# Nanobody contacts with a ribonuclease P protein

The protein component of ribonuclease P from Prevotellaceae presents a chemically mixed site. Arginines and lysines lie among exposed aromatic and aliphatic side chains, so a binder must balance pairing with charges against covering nonpolar surface. The effect of each change on binding is a computational prediction, as is every structure, and neither has been checked by measurement.

Target sequence: MEKPFGFPKIEHLCLRTDVEALFASGSRASSVYPLRAVYRLVDHDGKEPKVKVLISVSKRCFKHAVDRNRAKRQLREAYRHHKDILREALPENTALHIGFLWLSNKPVTSAVVEERLVKLMQNVGDKLLKEQENKNNE

Starting nanobody: QVQLVESGGGLVQAGGSLRLSCAASGFIPSNAAMAWFRRAPGKEREFVAAIELIDDSTFYTDSVKGRFTISRDHAKNTVSLQMNSLRPEDTAVYYCATLGLLPALDYWGQGTRVTVSA

Co-folded model of the target and the binder:
Amino acid sequence: MEKPFGFPKIEHLCLRTDVEALFASGSRASSVYPLRAVYRLVDHDGKEPKVKVLISVSKRCFKHAVDRNRAKRQLREAYRHHKDILREALPENTALHIGFLWLSNKPVTSAVVEERLVKLMQNVGDKLLKEQENKNNE
Amino acid sequence: QVQLVESGGGLVQAGGSLRLSCAASGFIPSNAAMAWFRRAPGKEREFVAAIELIDDSTFYTDSVKGRFTISRDHAKNTVSLQMNSLRPEDTAVYYCATLGLLPALDYWGQGTRVTVSA
């Protein structure tokens, strides 16, 4: 039985070429301050998770590693509890690569991080569902 | 290689306005954003505002919402920050930057100084 709130390493977007493709033209973006998402749809090969995630907190936001690691933990915790939002929005045979970027240089409570990440993922999911509806109505 | 050049800084009295510009040269991917950061004396750099290059949507730090407006001129490949109702705490060096997921793809301008006197 798959654990419903896990975030295993296989769901991490870590291949260099995949990360580079996420930055390239053709990827989409959406933001809910203090978070930003960049994402792209890829063909699902049946072996990989439907969603792979990169989390980025740069030195431009927090000089000290302890603060960057705290922000990353907050974001991972919020993501793992709500990951169905993105999975349920994906068309059949389609997977999602998504990166989350932290923008604030000030600490943010875990409750606010969760609220803003959920809203951000809902916004992305709505765009994906509308694109599927448009294809079905051709 | 991307180069960013800021302009428009200066001295202004509280309540006044300034418009900053950032001229970009080189290729910036459409999934990036252009952003303004600022560094007040003795403080760390902080995010101010950004505009998504793909759809011109904007987002701001809370302390500047309603006072600052970020915009683009697609013909001139520039990004501007209109700063209204300026306060002494807005005094800082303002930096234009690209906003991406990879730090190696973050480009920074040299900065332009804004001083808001009481």

Numbering is sequential along each chain, not by an antibody scheme. Residues belong to the nanobody unless marked as the target's. Each variant is made from the template, the best design up to that point.

In the starting model, N31 of CDR1 hydrogen-bonds to target A24 and R36, while E52 and F59 of CDR2 meet the strand around target S31. CDR3 reaches target V38 and R60. The framework also takes part, with F47 against target Y33, and E44 and E46 paired with target K63 and K106.

## CDR1, CDR2 and the surface around target R36

A33E/I54R/G100L alters one residue in each CDR. All three make only marginal contact: A33 with target R36, I54 with target R28, and G100 with target F23, R36 and L101. Of the two designs, the template is by far the better predicted binder. The variant cannot be placed reliably on the target. Crowding by larger side chains is plausible, but no single replacement can be blamed.

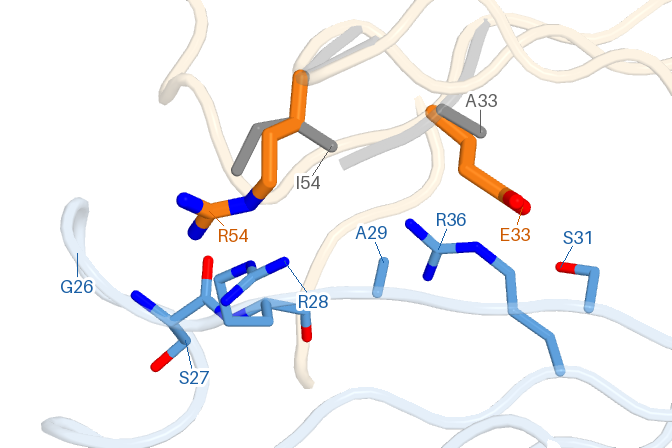
I54R and A33E are laid onto the earlier pose near target R28 and R36, with old side chains gray, new ones orange and target residues blue. Here and below, any dashes link polar atoms that lie close in one sampled model; the description keeps to bonds found in a majority of the models.

E52Q replaces the CDR2 glutamate that hydrogen-bonds to target S31 and forms a salt bridge with target R36. The prediction places it below the template, with no dependable binding geometry. Glutamine has nearly the same shape and can still form hydrogen bonds, which suggests that the negative charge matters.

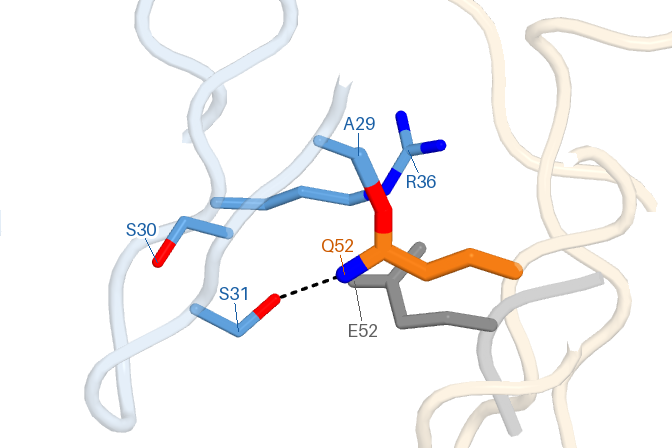
E52Q is shown beside target S31 and R36.

## CDR3 near target R60 and L103, with CDR1

D106I exchanges a CDR3 aspartate, salt-bridged to target R60, for a branched hydrocarbon. The variant is predicted to be a far better binder and becomes the template. I106 rests against target L103, and the nanobody shifts: F37 meets target Y33, E52 meets target A29, and E44 takes over target K106 from E46. Nonpolar burial and the new seating probably outweigh the original ion pair.

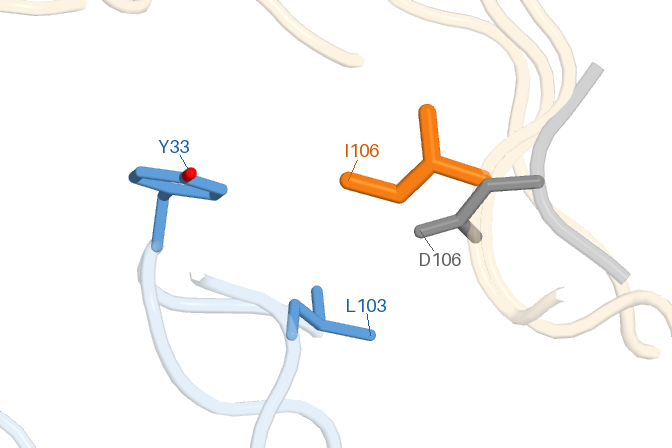
D106I is shown with target Y33 and L103, the old binder laid onto the new pose.

A33E/A104H replaces two alanines, A33 at the fringe of target S31 and R36, and A104 against target R60. The variant likely loses to the template on binding, by a wide margin, and yields no trustworthy complex. Either larger side chain may fit poorly, even though the glutamate has an arginine nearby.

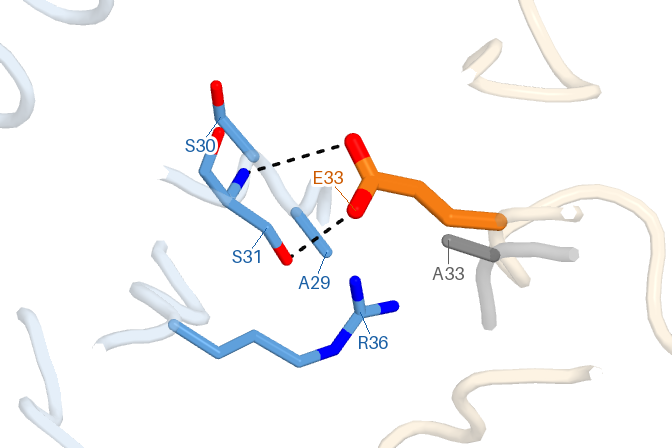
A33E is shown near target S31 and R36.

A104D alone puts an acid in place of the alanine that lies against target R60. It leaves predicted binding about the same, and the template keeps A104. D104 retains the contact and adds a salt bridge to that arginine, while E52 loses its packing with target A29. The cost of stripping water from the charges may cancel their attraction.

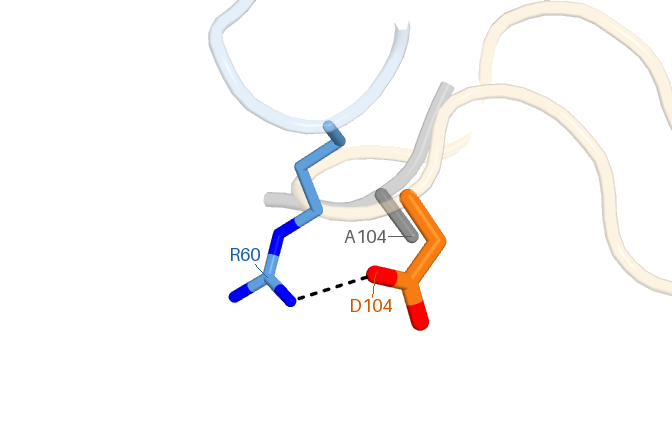
A104D is shown with target R60.

N31D/A33T/I106R changes N31, hydrogen-bonded to target A24 and R36; A33, just within reach of target S31 and R36; and I106, seated on target L103. Of the two designs, the template is expected to bind far better. The variant has no convincing pose. Arginine would seem a poor partner for the target leucine, though the CDR1 replacements could also be responsible.

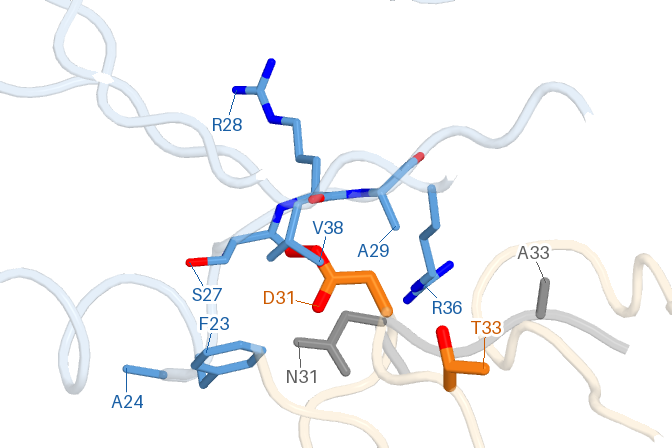
N31D and A33T are shown near target A24, S27 and R36.

L102K/A104G/I106P lies wholly in CDR3, where L102 has no consistent partner, A104 meets target R60, and I106 meets target L103. The calculation places the variant above the template, and all three replacements are carried forward. G104 and P106 only graze the target, and K102 sits near the like charge of target R60. The unchanged L105, however, now nestles against target C61, S104 and N105. Glycine permits unusual backbone angles and proline restricts them, so the gain may come from a reshaped loop that presents this leucine.

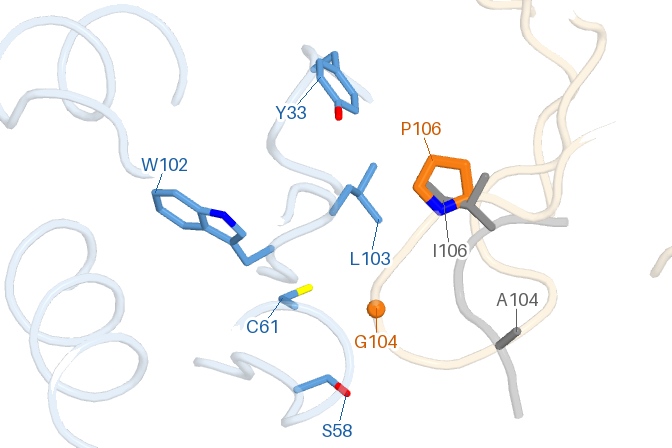
A104G and I106P are shown near target Y33, C61 and L103, the old binder laid onto the new pose.

K102L/P103D/P106D replaces the lysine near target R60 and two lightly engaged prolines, P103 by target S58 and R60 and P106 by target Y33 and L103. The variant is modelled as a far worse binder than the template. L102 reaches target F23 and D106 pairs with target R60, but the pose shifts and L105 leaves target C61, S104 and N105. Removing both prolines may undo the loop shape that holds it there.

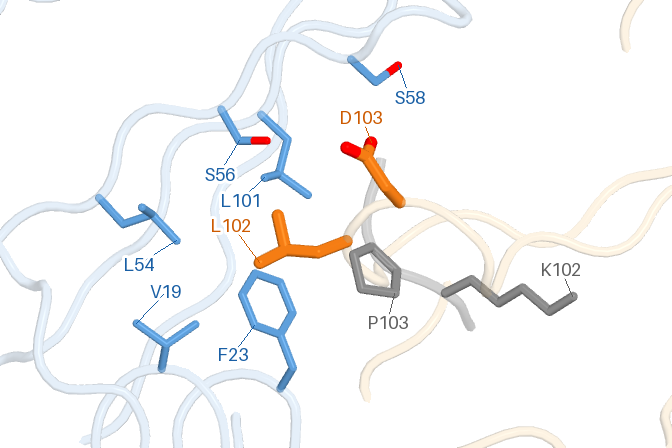
K102L and P103D are shown near target F23, S56 and S58, the old binder laid onto the new pose.

## CDR2 and CDR3, from target K127 to C61

S57D/L101P changes a CDR2 serine that hydrogen-bonds to target K127 and a CDR3 leucine with no persistent contact. It is predicted to win on binding and becomes the template. D57 lies along target K127 and forms a salt bridge with it. P101 only skims target F23, V38 and L101, but P103 now settles onto target F23 and S56. Charge pairing, a stiffer loop or both could explain the gain.

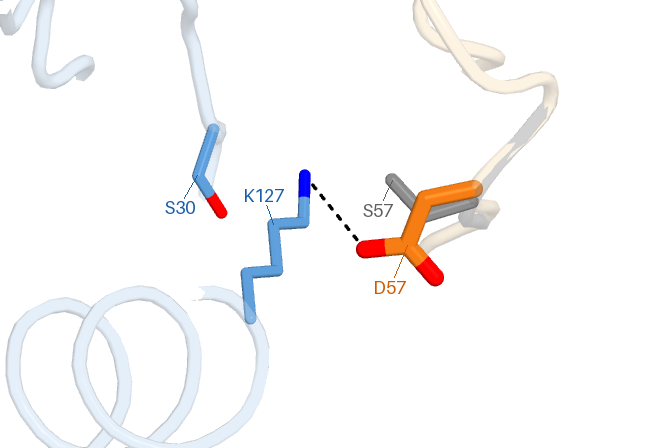
S57D is shown with target S30 and K127.

A32W/E52L/L105Y spans all three CDRs. A32 brushes target R36; E52 engages target A29, S30, S31 and R36; and L105 fits against target R60, C61, S104 and N105. The replacements make predicted binding much weaker, and no reliable complex emerges. Leucine cannot reproduce the polar side-chain contacts of E52, and the two aromatic rings may add crowding.

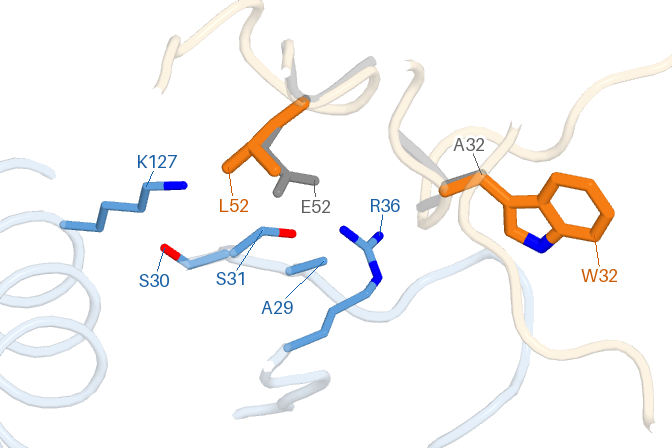
E52L and A32W are laid onto the earlier pose near target S31 and R36.

P103D/L105D/P106D puts acids at three nonpolar contacts: P103 on target F23 and S56, L105 in its niche beside target R60 and C61, and P106, which now rests on target L103. The template is much the better binder in the prediction. The variant's placement is unresolved, but clustered carboxylates would probably repel one another and be costly to bury.

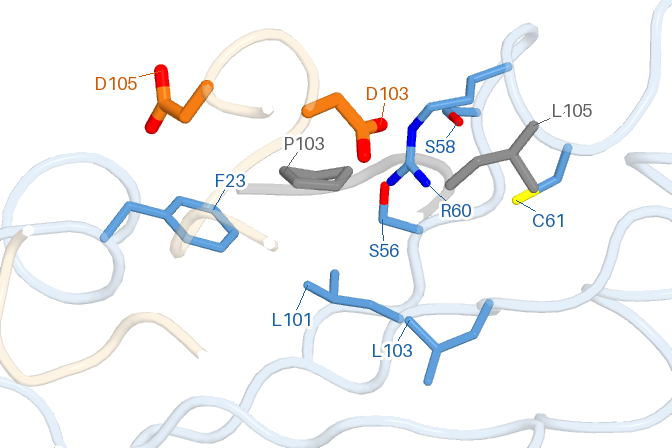
P103D and L105D are shown near target F23, S56, R60 and C61.

L105D isolates one of those replacements, at the leucine touching target R60, C61, S104 and N105. The calculation puts it far below the template. D105 forms a salt bridge with target R60 but gives up the other three partners. N31 gains a hydrogen bond to target S27, while contacts from E44 to target K106, L99 to target L103 and P103 to target S56 disappear. An ion pair apparently cannot substitute for the leucine's fit between two target loops.

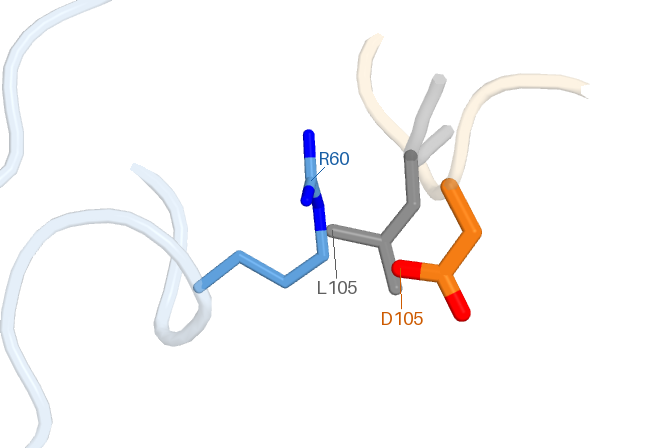
L105D is shown with target R60, the old binder laid onto the new pose.

F59S/G100E/P103I replaces F59, now against target V32; G100, in faint contact with target R36; and P103, on target F23 and S56. The variant is expected to be a far worse binder than the template. S59 hardly reaches target S31, E100 finds no regular partner, and I103 lies against target R60 instead. Lost packing at two sites is a likely cause, although the three effects cannot be separated.

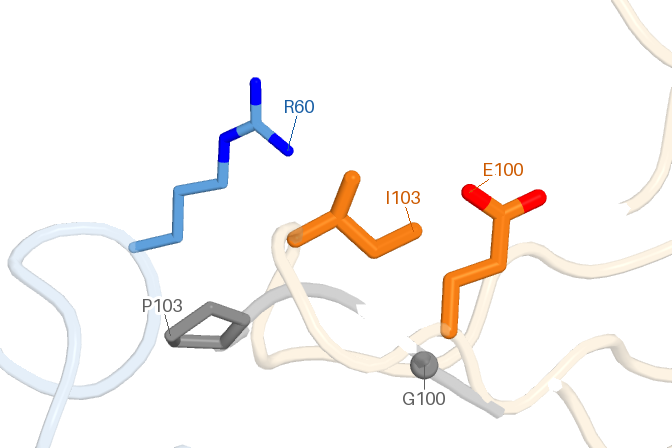
P103I and G100E are shown with target R60, the old binder laid onto the new pose.

F59L changes only the CDR2 ring that covers target V32. It likely ties with the template on predicted binding, and F59 is retained. Leucine covers the same valine, suggesting that this contact does not require an aromatic ring.

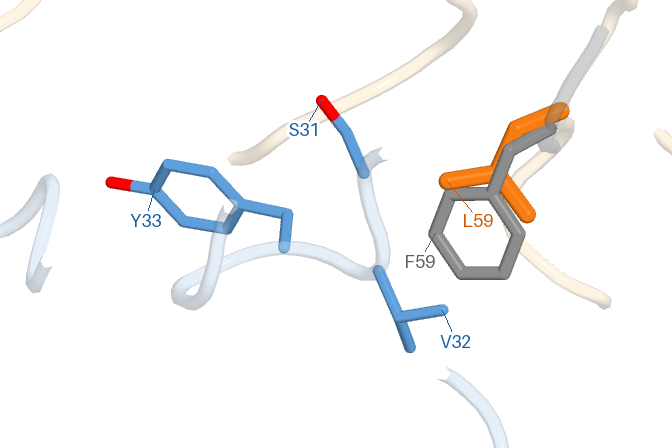
F59L is shown beside target S31, V32 and Y33.

G104R adds a long, basic side chain where glycine lightly touches target S58, C61, W102 and L103. It makes computed binding weaker. R104 makes only glancing contact with target S58, R60 and L103, although G100 gains a backbone hydrogen bond to target R36 and P103 meets target L101. These contacts do not readily explain the loss; repulsion from target R60 or reduced backbone freedom might.

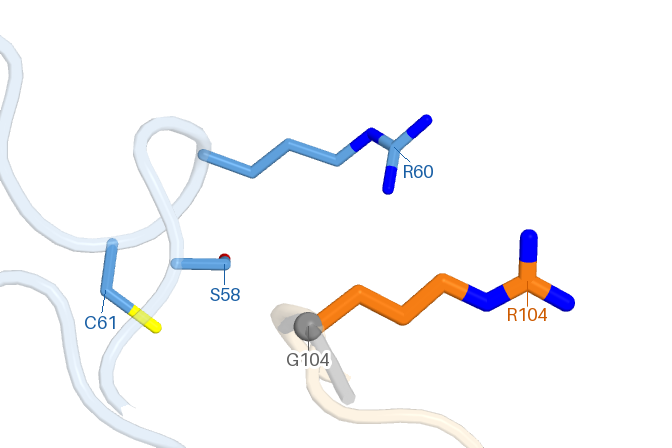
G104R is shown near target S58, R60 and C61.

G104S/L105T replaces the same glycine and the leucine lodged against target R60, C61, S104 and N105. Of the two designs, the template is the better predicted binder. S104 just reaches target R60, and T105 holds no lasting contact. N31 and G100 gain hydrogen bonds to target S27 and R36, but L99 parts from target L103. Threonine is probably too short and polar to stand in for leucine, and losing the glycine may contribute.

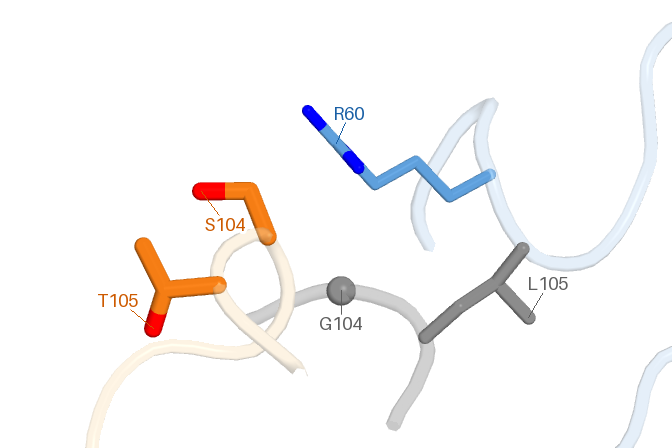
L105T and G104S are shown with target R60, the old binder laid onto the new pose.

## The target S31 strand and C61 loop

E52Q/P103N/L105Y alters the glutamate bonded to target S31 and R36, the proline on target F23 and S56, and the leucine beside target C61. The prediction ranks it far below the template and offers no credible pose. E52Q alone is unfavorable in the starting design, so the missing charge probably contributes; the share of the CDR3 replacements is unknown.

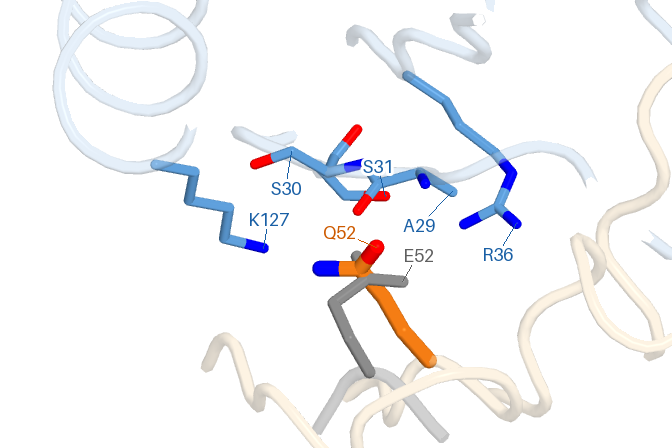
E52Q is shown with target A29, S30, S31 and R36.

S30D/E52Q/L105M changes the same glutamate and leucine, along with a CDR1 serine at the edge of target S25. The variant is predicted to bind far worse than the template, and its position on the target is uncertain. Loss of the salt bridge to target R36 is again a plausible factor, which leaves open whether methionine alone would be tolerated at 105.

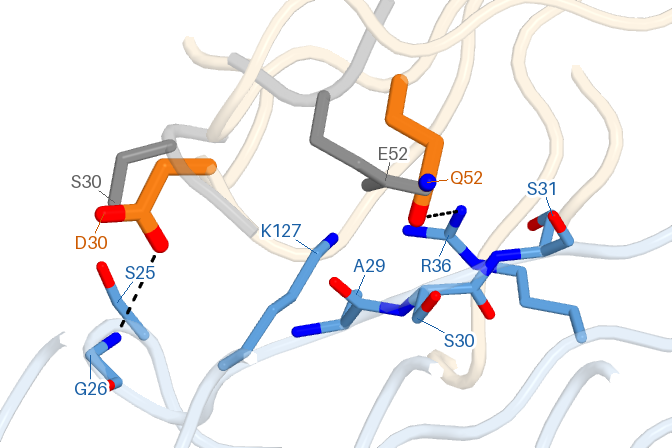
E52Q and S30D are shown near target S25, S31 and R36.

## The whole interface

The best design is the S57D/L101P variant, which differs from the start by S57D/L101P/L102K/A104G/D106P. It is predicted to bind far better than the starting nanobody, and its interface is modelled with confidence.

Final sequence: QVQLVESGGGLVQAGGSLRLSCAASGFIPSNAAMAWFRRAPGKEREFVAAIELIDDDTFYTDSVKGRFTISRDHAKNTVSLQMNSLRPEDTAVYYCATLGPKPGLPYWGQGTRVTVSA

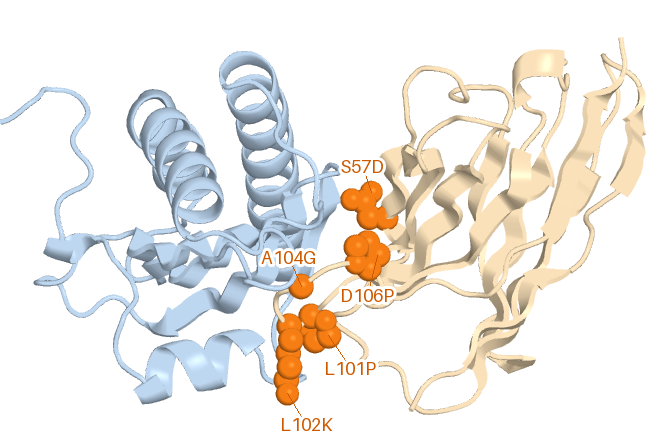
The final complex is shown with the target pale blue, the binder pale orange and side chains that differ from the start as orange spheres.

The predictions favor acids in CDR2 and nonpolar packing in CDR3. Glutamate at 52 pairs with target R36 and hydrogen-bonds to target S31, and every variant lacking it fares worse. D55 and D57 both pair with target K127, although the benefit of D57 is seen only together with P101. N31 hydrogen-bonds to target A24 and R36, and either phenylalanine or leucine at 59 covers target V32. In the framework, F37 and F47 meet target Y33, and E44 pairs with target K106.

In CDR3, the models favor leucine at 105 between the target loops, proline at 103 against target F23, and L99 and a nonpolar residue at 106 against target L103. Glycine at 104 and the surrounding prolines probably help to position these contacts.

The predictions argue against neutralizing E52, placing arginine at 104, or trading nonpolar CDR3 contacts for charge. Target R60 is a tempting partner, yet aspartates at 104, 105 and 106 each form a salt bridge with it, and none brings a predicted advantage over the nonpolar residue at that position.